# Side chains at the interface of a minibinder and a phage connector protein

The target was the phage gp6-like head-tail connector protein from Enterobacterales.

Target sequence: MTPELEELRQQCRIDDKSEDALLTLYAQAAKAAAETFLNRTLVEKAQDVSGDALLLTTDIKLALMMMVGHWYANREAVSPEQLMPVPFSYRALLEPYRFKPL

Starting minibinder sequence: SSPEEQLKIRQAALKRVLNDILNAIDAREAAGDDSEDLKDLKEIFTMMLAGADDEEKLAAVIDNPEVLKKFKKNKKLLQELSQ

Predicted structure:
Amino acid sequence: MTPELEELRQQCRIDDKSEDALLTLYAQAAKAAAETFLNRTLVEKAQDVSGDALLLTTDIKLALMMMVGHWYANREAVSPEQLMPVPFSYRALLEPYRFKPL
Amino acid sequence: SSPEEQLKIRQAALKRVLNDILNAIDAREAAGDDSEDLKDLKEIFTMMLAGADDEEKLAAVIDNPEVLKKFKKNKKLLQELSQ
């Protein structure tokens, strides 16, 4: 990639920076919420799978993207007590992976 | 349940979700929404459904930077479609 192209990409990213920071925060929150729902840790590499750790497969990534979109669309909700309805699509994608303690 | 049965359950769940989203898109089109964004999302979810039994094909759709860009642009519409 030429230096001129890299500079243009950086300039375009400046225009999106505030929204990207918020989306990054929501993605981290979505991952943590999914881990709580699943009662499992989500890992990105197959070599890190062990015990109750679960590989972040593509269907789980889709669920996280839906939750991020949900929170972004409803970002006026400021507390867990105003609980946003969790999309049915999110629950449907994650439920088969849920680890249930005995 | 066997690993094979678990895979079928996971794939069935994915297909169900994708069909529900595509049905919601069809409903919006029937109500008069002819936006390019809705057409873009319809194409993306159609490709995901076509690849729902193939992790490599599914990953190729979702990890495409243009698909991620469309999802970032359409966060509110995605939320509405996923209800």

All structures and binding effects here are model predictions, and experiments might show something different.

## Helix 4 and helix 1 against the target's helices

Predicted binding improved with K75S. On the binder's helix 4, K75 had formed a salt bridge with target E19 and lain against target L23 and Y72. The much shorter serine settled against target Y72 and A73, while binder K72 took over the bridge to E19 and also reached Y72. Elsewhere, binder R10 gained a hydrogen bond to target Y97, and some contacts with target M66 and G69 were lost. A small residue here may have left room for a better-placed lysine to pair with the glutamate. This variant became the running best.

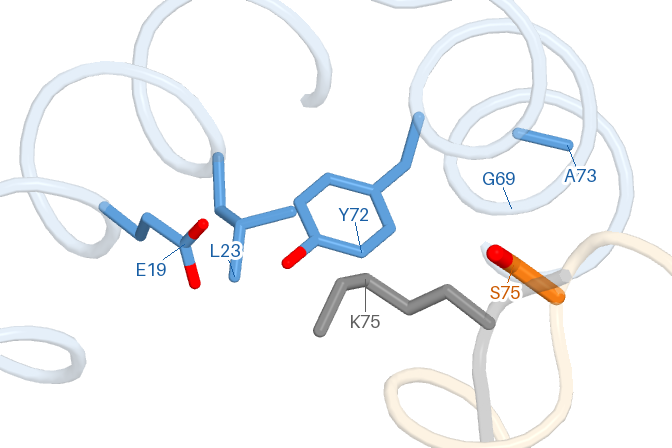
K75S, with the old side chain in gray, the new one in orange, and target E19, L23, G69, Y72 and A73 in blue. Throughout, dashed lines are the polar contacts of just the one model drawn; the text goes by what most predictions agree on, which may be fewer bonds.

The V17Q variant was predicted to be a far weaker binder than the running best. V17, on the binder's helix 1, had nestled against target S89, A92 and L93, and with glutamine there the binder could not be placed reliably. A longer side chain ending in a polar amide probably suited this largely nonpolar patch poorly.

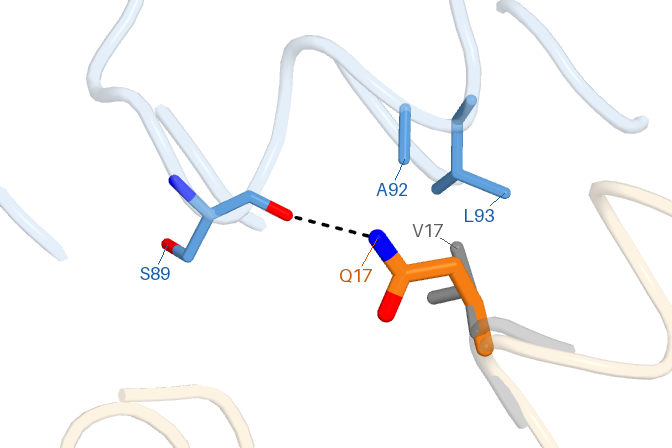
V17Q beside target S89, A92 and L93.

The modelled interaction of the D20F variant kept about the strength of the running best. On helix 1, binder D20 had only grazed target F88, whereas the phenylalanine rested firmly against it. Binder S82 gained a backbone hydrogen bond to target S89, and binder L78 lost contact with target M66. Pairing aromatic rings brought no clear net benefit, and the mutation was not kept.

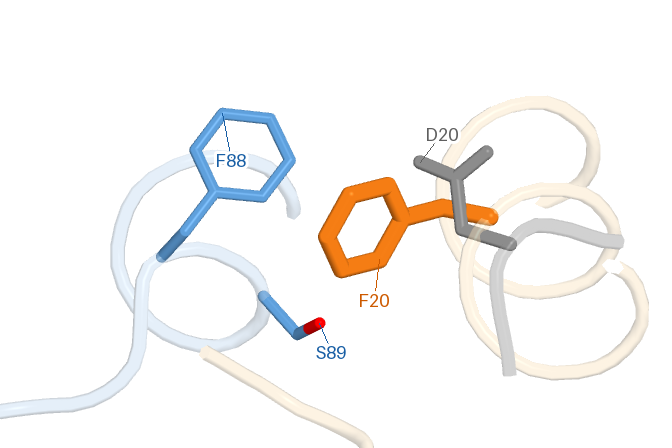
D20F beside target F88 and S89.

Computed binding worsened sharply with V17A. Alanine is nonpolar, but it lacks the branches with which valine had reached target S89, A92 and L93, and no dependable bound arrangement emerged. Read alongside the glutamine result, this suggested that the position needed nonpolar bulk, and that avoiding polarity was not enough.

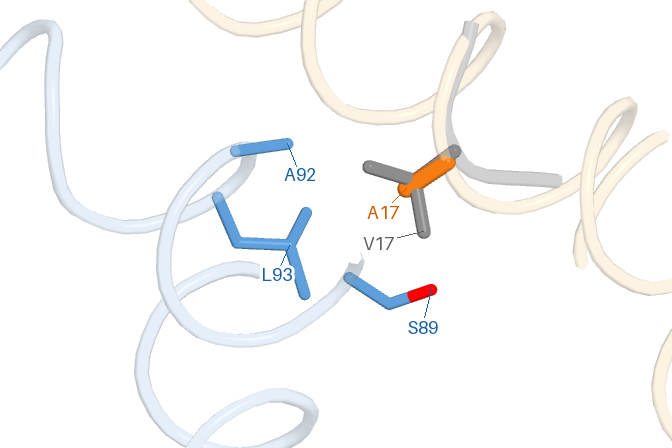
V17A with target S89, A92 and L93.

The K72E variant was expected to be a weaker binder than the running best. Binder K72 had bridged to target E19 and leaned on target Y72; the glutamate did neither and lay against target L23 instead. Reversing the charge removed an attraction and may have added repulsion from the acidic residues in this part of the target.

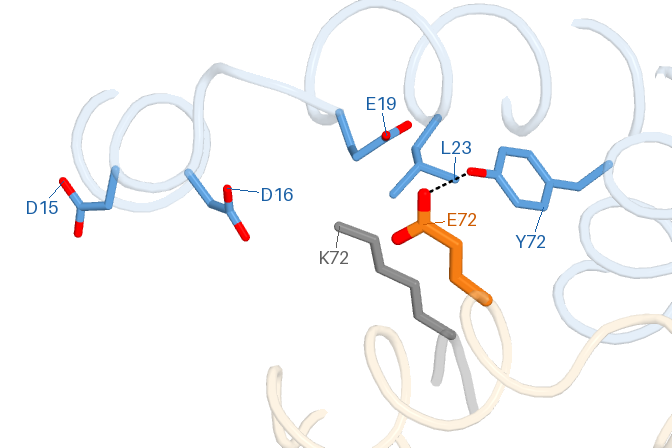
K72E with target D15, D16, E19, L23 and Y72.

The predicted interaction of the F71D variant lost a great deal of strength against the running best. On helix 4, the ring of binder F71 had sat against target M65, a favorable kind of pairing between an aromatic face and a flexible, sulfur-containing chain. With aspartate, the binder's placement became uncertain. The likely cost was the loss of that nonpolar surface, compounded by a charge where water would be scarce.

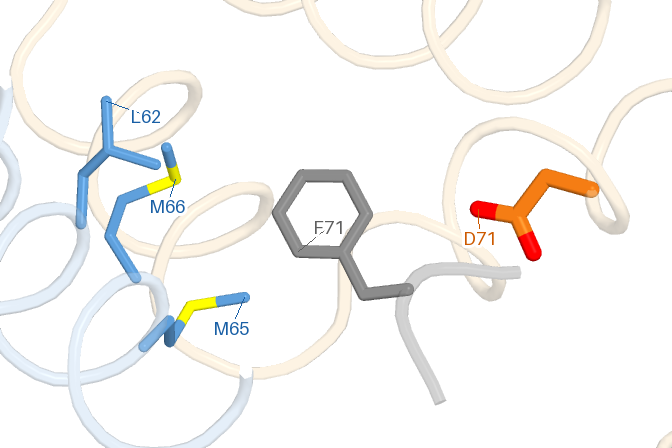
F71D, laid onto the earlier design's pose, with target L62, M65 and M66.

Modelled binding fell steeply with V17D. Once more, valine's fit against target S89, A92 and L93 gave way to a complex too uncertain to interpret. Aspartate offers little nonpolar surface and is costly to strip of water, so the result agreed with a need for hydrophobic bulk at binder position 17.

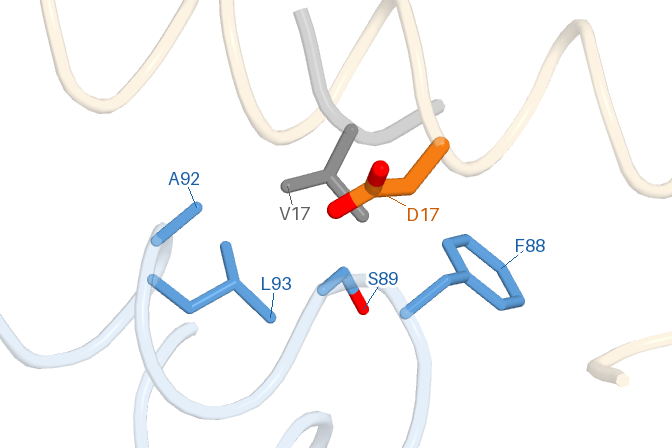
V17D near target F88, S89, A92 and L93.

The Q79V variant was much like the running best in predicted binding. On helix 4, binder Q79 had hydrogen-bonded to target H70 and touched A73, while valine made nonpolar contact with target H70 and M84. Other contacts shifted too: binder L14, E55 and K76 gained packing against target D59, T58 and M84 respectively, but binder R10 lost its bond to target Y97 and binder L78 left target M66. Gains and losses may have cancelled, and glutamine stayed.

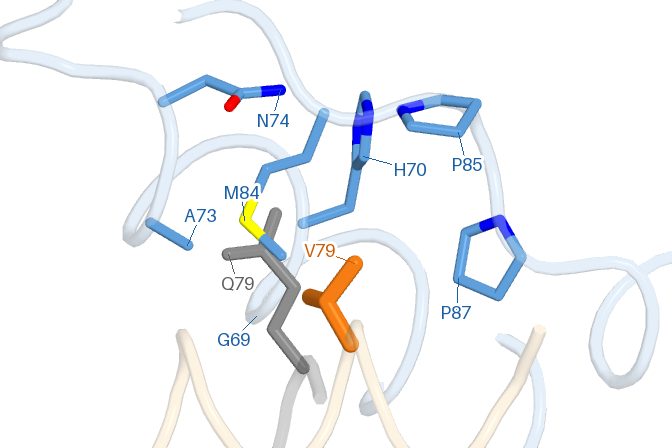
Q79V among target residues including H70, A73, N74 and M84.

## Helix 3 around target T58, and the lysines of helix 4

The computed interaction of the A59Q variant lost strength against the running best. At this position on the binder's helix 3, alanine and glutamine alike only brushed target T58. Binder L78 lost its contact with target M66, but that had also happened with D20F and Q79V at no overall cost. The contacts therefore did not explain the decline.

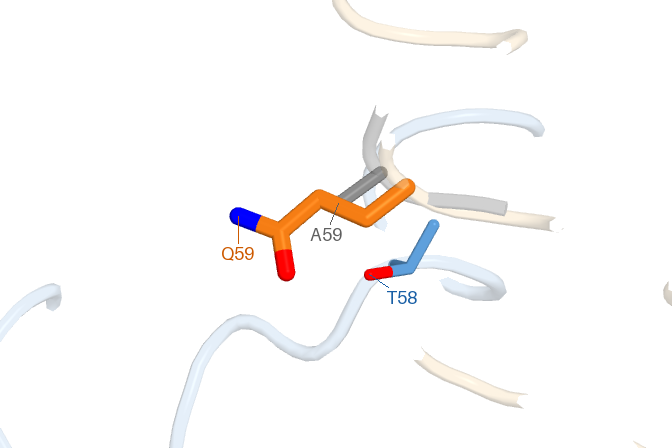
A59Q beside target T58.

Predicted binding worsened greatly with I62D. From helix 3, binder I62 had fitted among target T58, K61, L62 and M65. Aspartate still touched T58 and K61, even forming a salt bridge with the lysine, but it no longer reached the hydrophobic L62 and M65. The bridges from binder D63 to target K61 and from binder K72 to target E19 disappeared, as did a hydrogen bond from binder E55 to target T58. The new charge pair, even with contacts gained by binder L14 and S82, apparently could not repay the lost burial and the wider disruption.

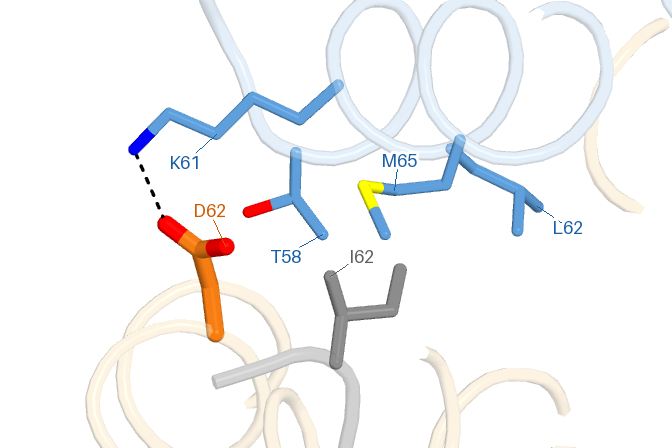
I62D with target T58, K61, L62 and M65.

The K72S variant was modelled as a much weaker binder than the running best. Serine had neither the charge for lysine's bridge to target E19 nor the length for its contact with target Y72, and the binder found no reliable position. Glutamate had done less harm despite its opposite charge, perhaps because it was long enough to rest on target L23. Both reach and charge thus seemed to matter.

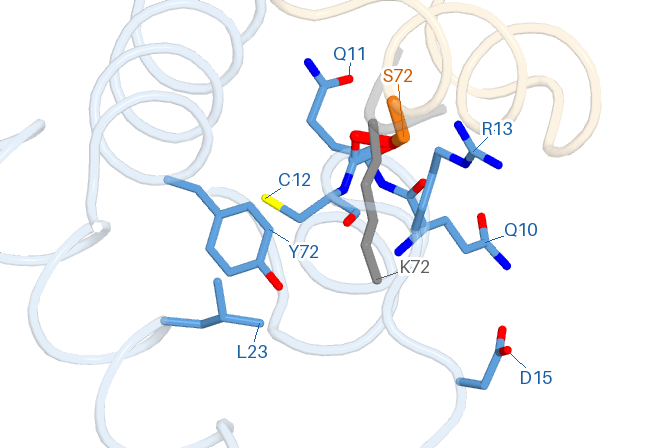
K72S with target residues including R13, D15, L23 and Y72.

The predicted interaction of the K76A variant stayed about as strong as that of the running best. Binder K76 had lain against target A73 and hydrogen-bonded to its backbone, whereas alanine scarcely reached it. Binder S82 gained a backbone bond to target S89, and binder L78 parted from target M66. This lysine seemed to contribute little, possibly because water could satisfy the same polar groups. The mutation was not carried forward.

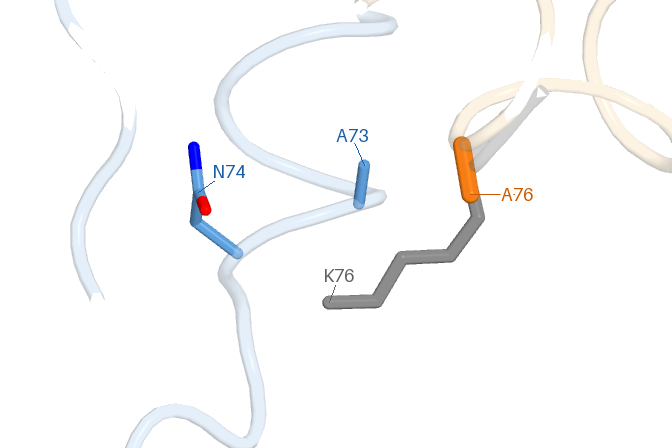
K76A beside target A73 and N74.

Computed binding worsened with E55V. On helix 3, binder E55 had hydrogen-bonded to target T58, but valine, shorter and without a polar group, held no lasting contact with the target. Binder I62 also lost touch with target L62, and binder L78 with target M66. The glutamate's bond may have helped to seat helix 3.

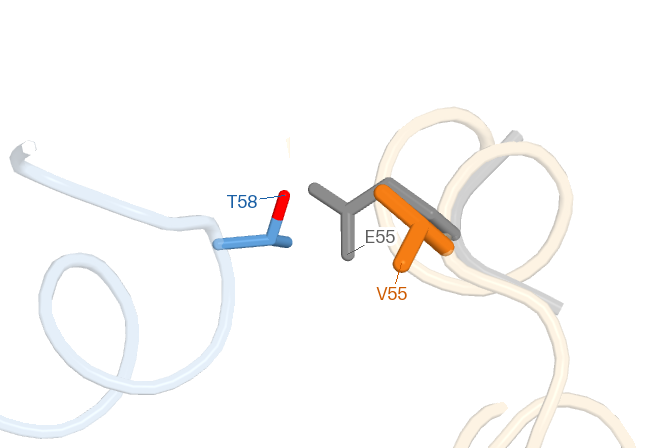
E55V beside target T58.

## The target's surface from P87 to P96, and around A73

The S82E variant was predicted to be a stronger binder than the running best. Near the end of helix 4, binder S82 had met target F88 and S89 through backbone-to-backbone hydrogen bonds. Glutamate bonded to the backbone of those residues and to the S89 side chain, and it also lay against target P87 and S89. Binder L78 lost contact with target M66.

Target F88 and S89 begin a helix, where backbone NH groups lack their usual partners and a negative charge is generally welcome. The carboxylate plausibly capped that helix end. This variant, carrying both K75S and S82E, became the running best.

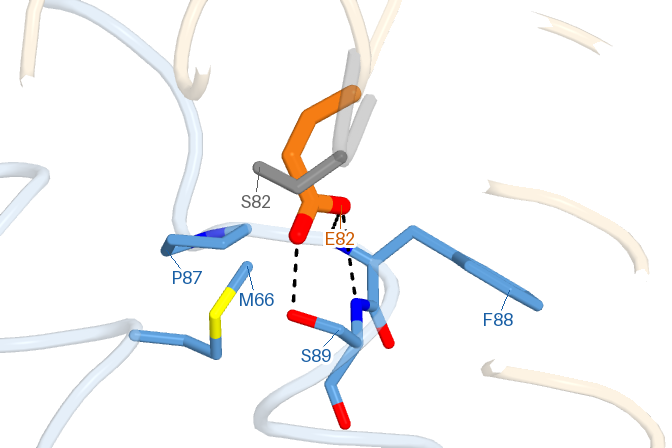
S82E with target M66, P87, F88 and S89.

The modelled interaction of the V17Y variant lost strength against the new running best. Tyrosine kept valine's contacts with target S89 and L93, but traded target A92 for L62. Binder L14 shifted from target L93 to D59, and binder E82 lost target P87 and its bond to the F88 backbone, although binder E82 and L78 both picked up target M66. The penalty was milder than those of glutamine, alanine and aspartate, suggesting that the ring supplied useful nonpolar surface but was large enough to disturb its neighbors.

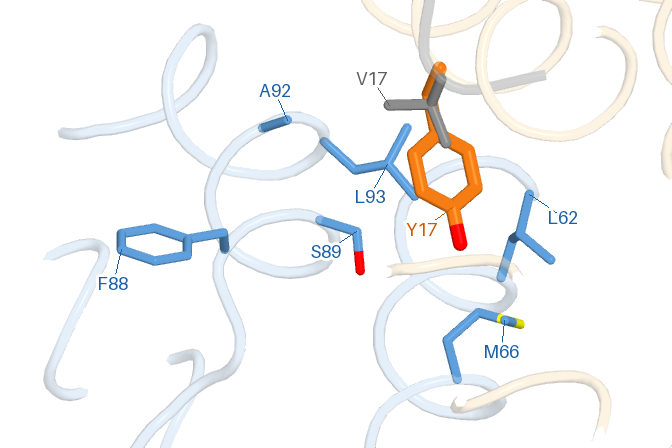
V17Y among target L62, M66, F88, S89, A92 and L93.

Predicted binding held with S75A. In the running best, binder S75 sat against target G69 and A73, and alanine retained the A73 contact. Since removing the hydroxyl made little difference, the earlier benefit of replacing lysine probably came from the smaller size. Serine remained in place.

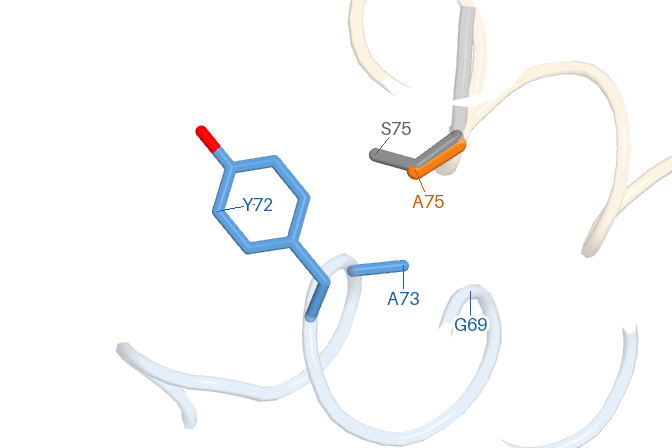
S75A with target G69, Y72 and A73.

The I9L variant was essentially no different from the running best in computed binding. On helix 1, binder I9 had rested on target P96, which leucine only skimmed, and binder L68 lost its contact with target M65. The site appeared to tolerate a similar hydrophobic side chain with a looser fit, and the mutation was not kept.

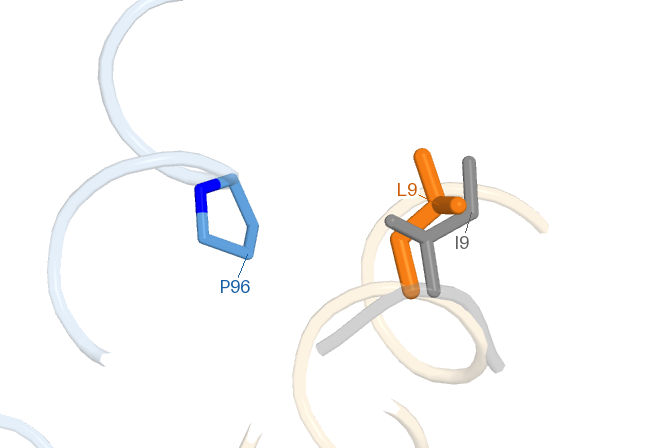
I9L beside target P96.

## The interface as a whole

The best design overall carried K75S and S82E, and its predicted binding was far better than that of the start.

Final sequence: SSPEEQLKIRQAALKRVLNDILNAIDAREAAGDDSEDLKDLKEIFTMMLAGADDEEKLAAVIDNPEVLKKFKKNSKLLQELEQ

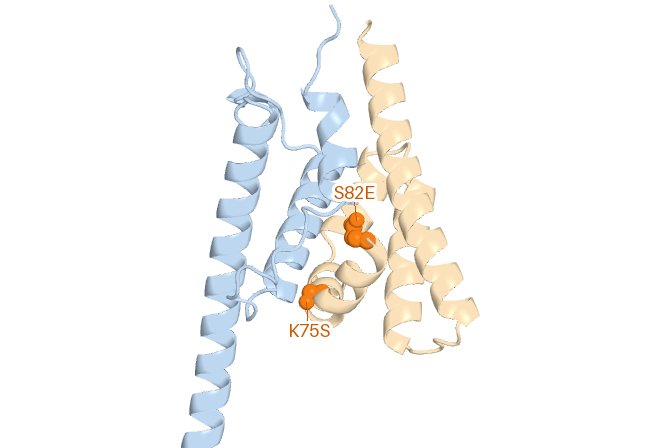
The final complex, with the target in pale blue, the binder in pale orange, and the side chains changed by K75S and S82E as orange spheres.

For this target, the predictions favored a binder that covered its nonpolar surfaces with well-fitted hydrophobic side chains: a compact, branched V17 against target A92 and L93, I62 against target L62 and M65, and an aromatic F71 against target M65 and M66. Aspartate was heavily penalized at each, and position 17 also did worse with a smaller residue, an amide or a large ring. Binder L14, M48 and L58 added nonpolar contacts but were never varied.

Around that core, the predictions favored a long, positive side chain at binder position 72 for target E19, a small serine or alanine at 75, a glutamate at 55 for target T58, and a glutamate at 82 for the helix start at target F88 and S89. They argued against cutting K72 down to serine or reversing its charge, against valine at 55, and against glutamine in place of A59. Binder positions 9, 20, 76 and 79 each tolerated the one mutation tried, with no clear gain in predicted binding.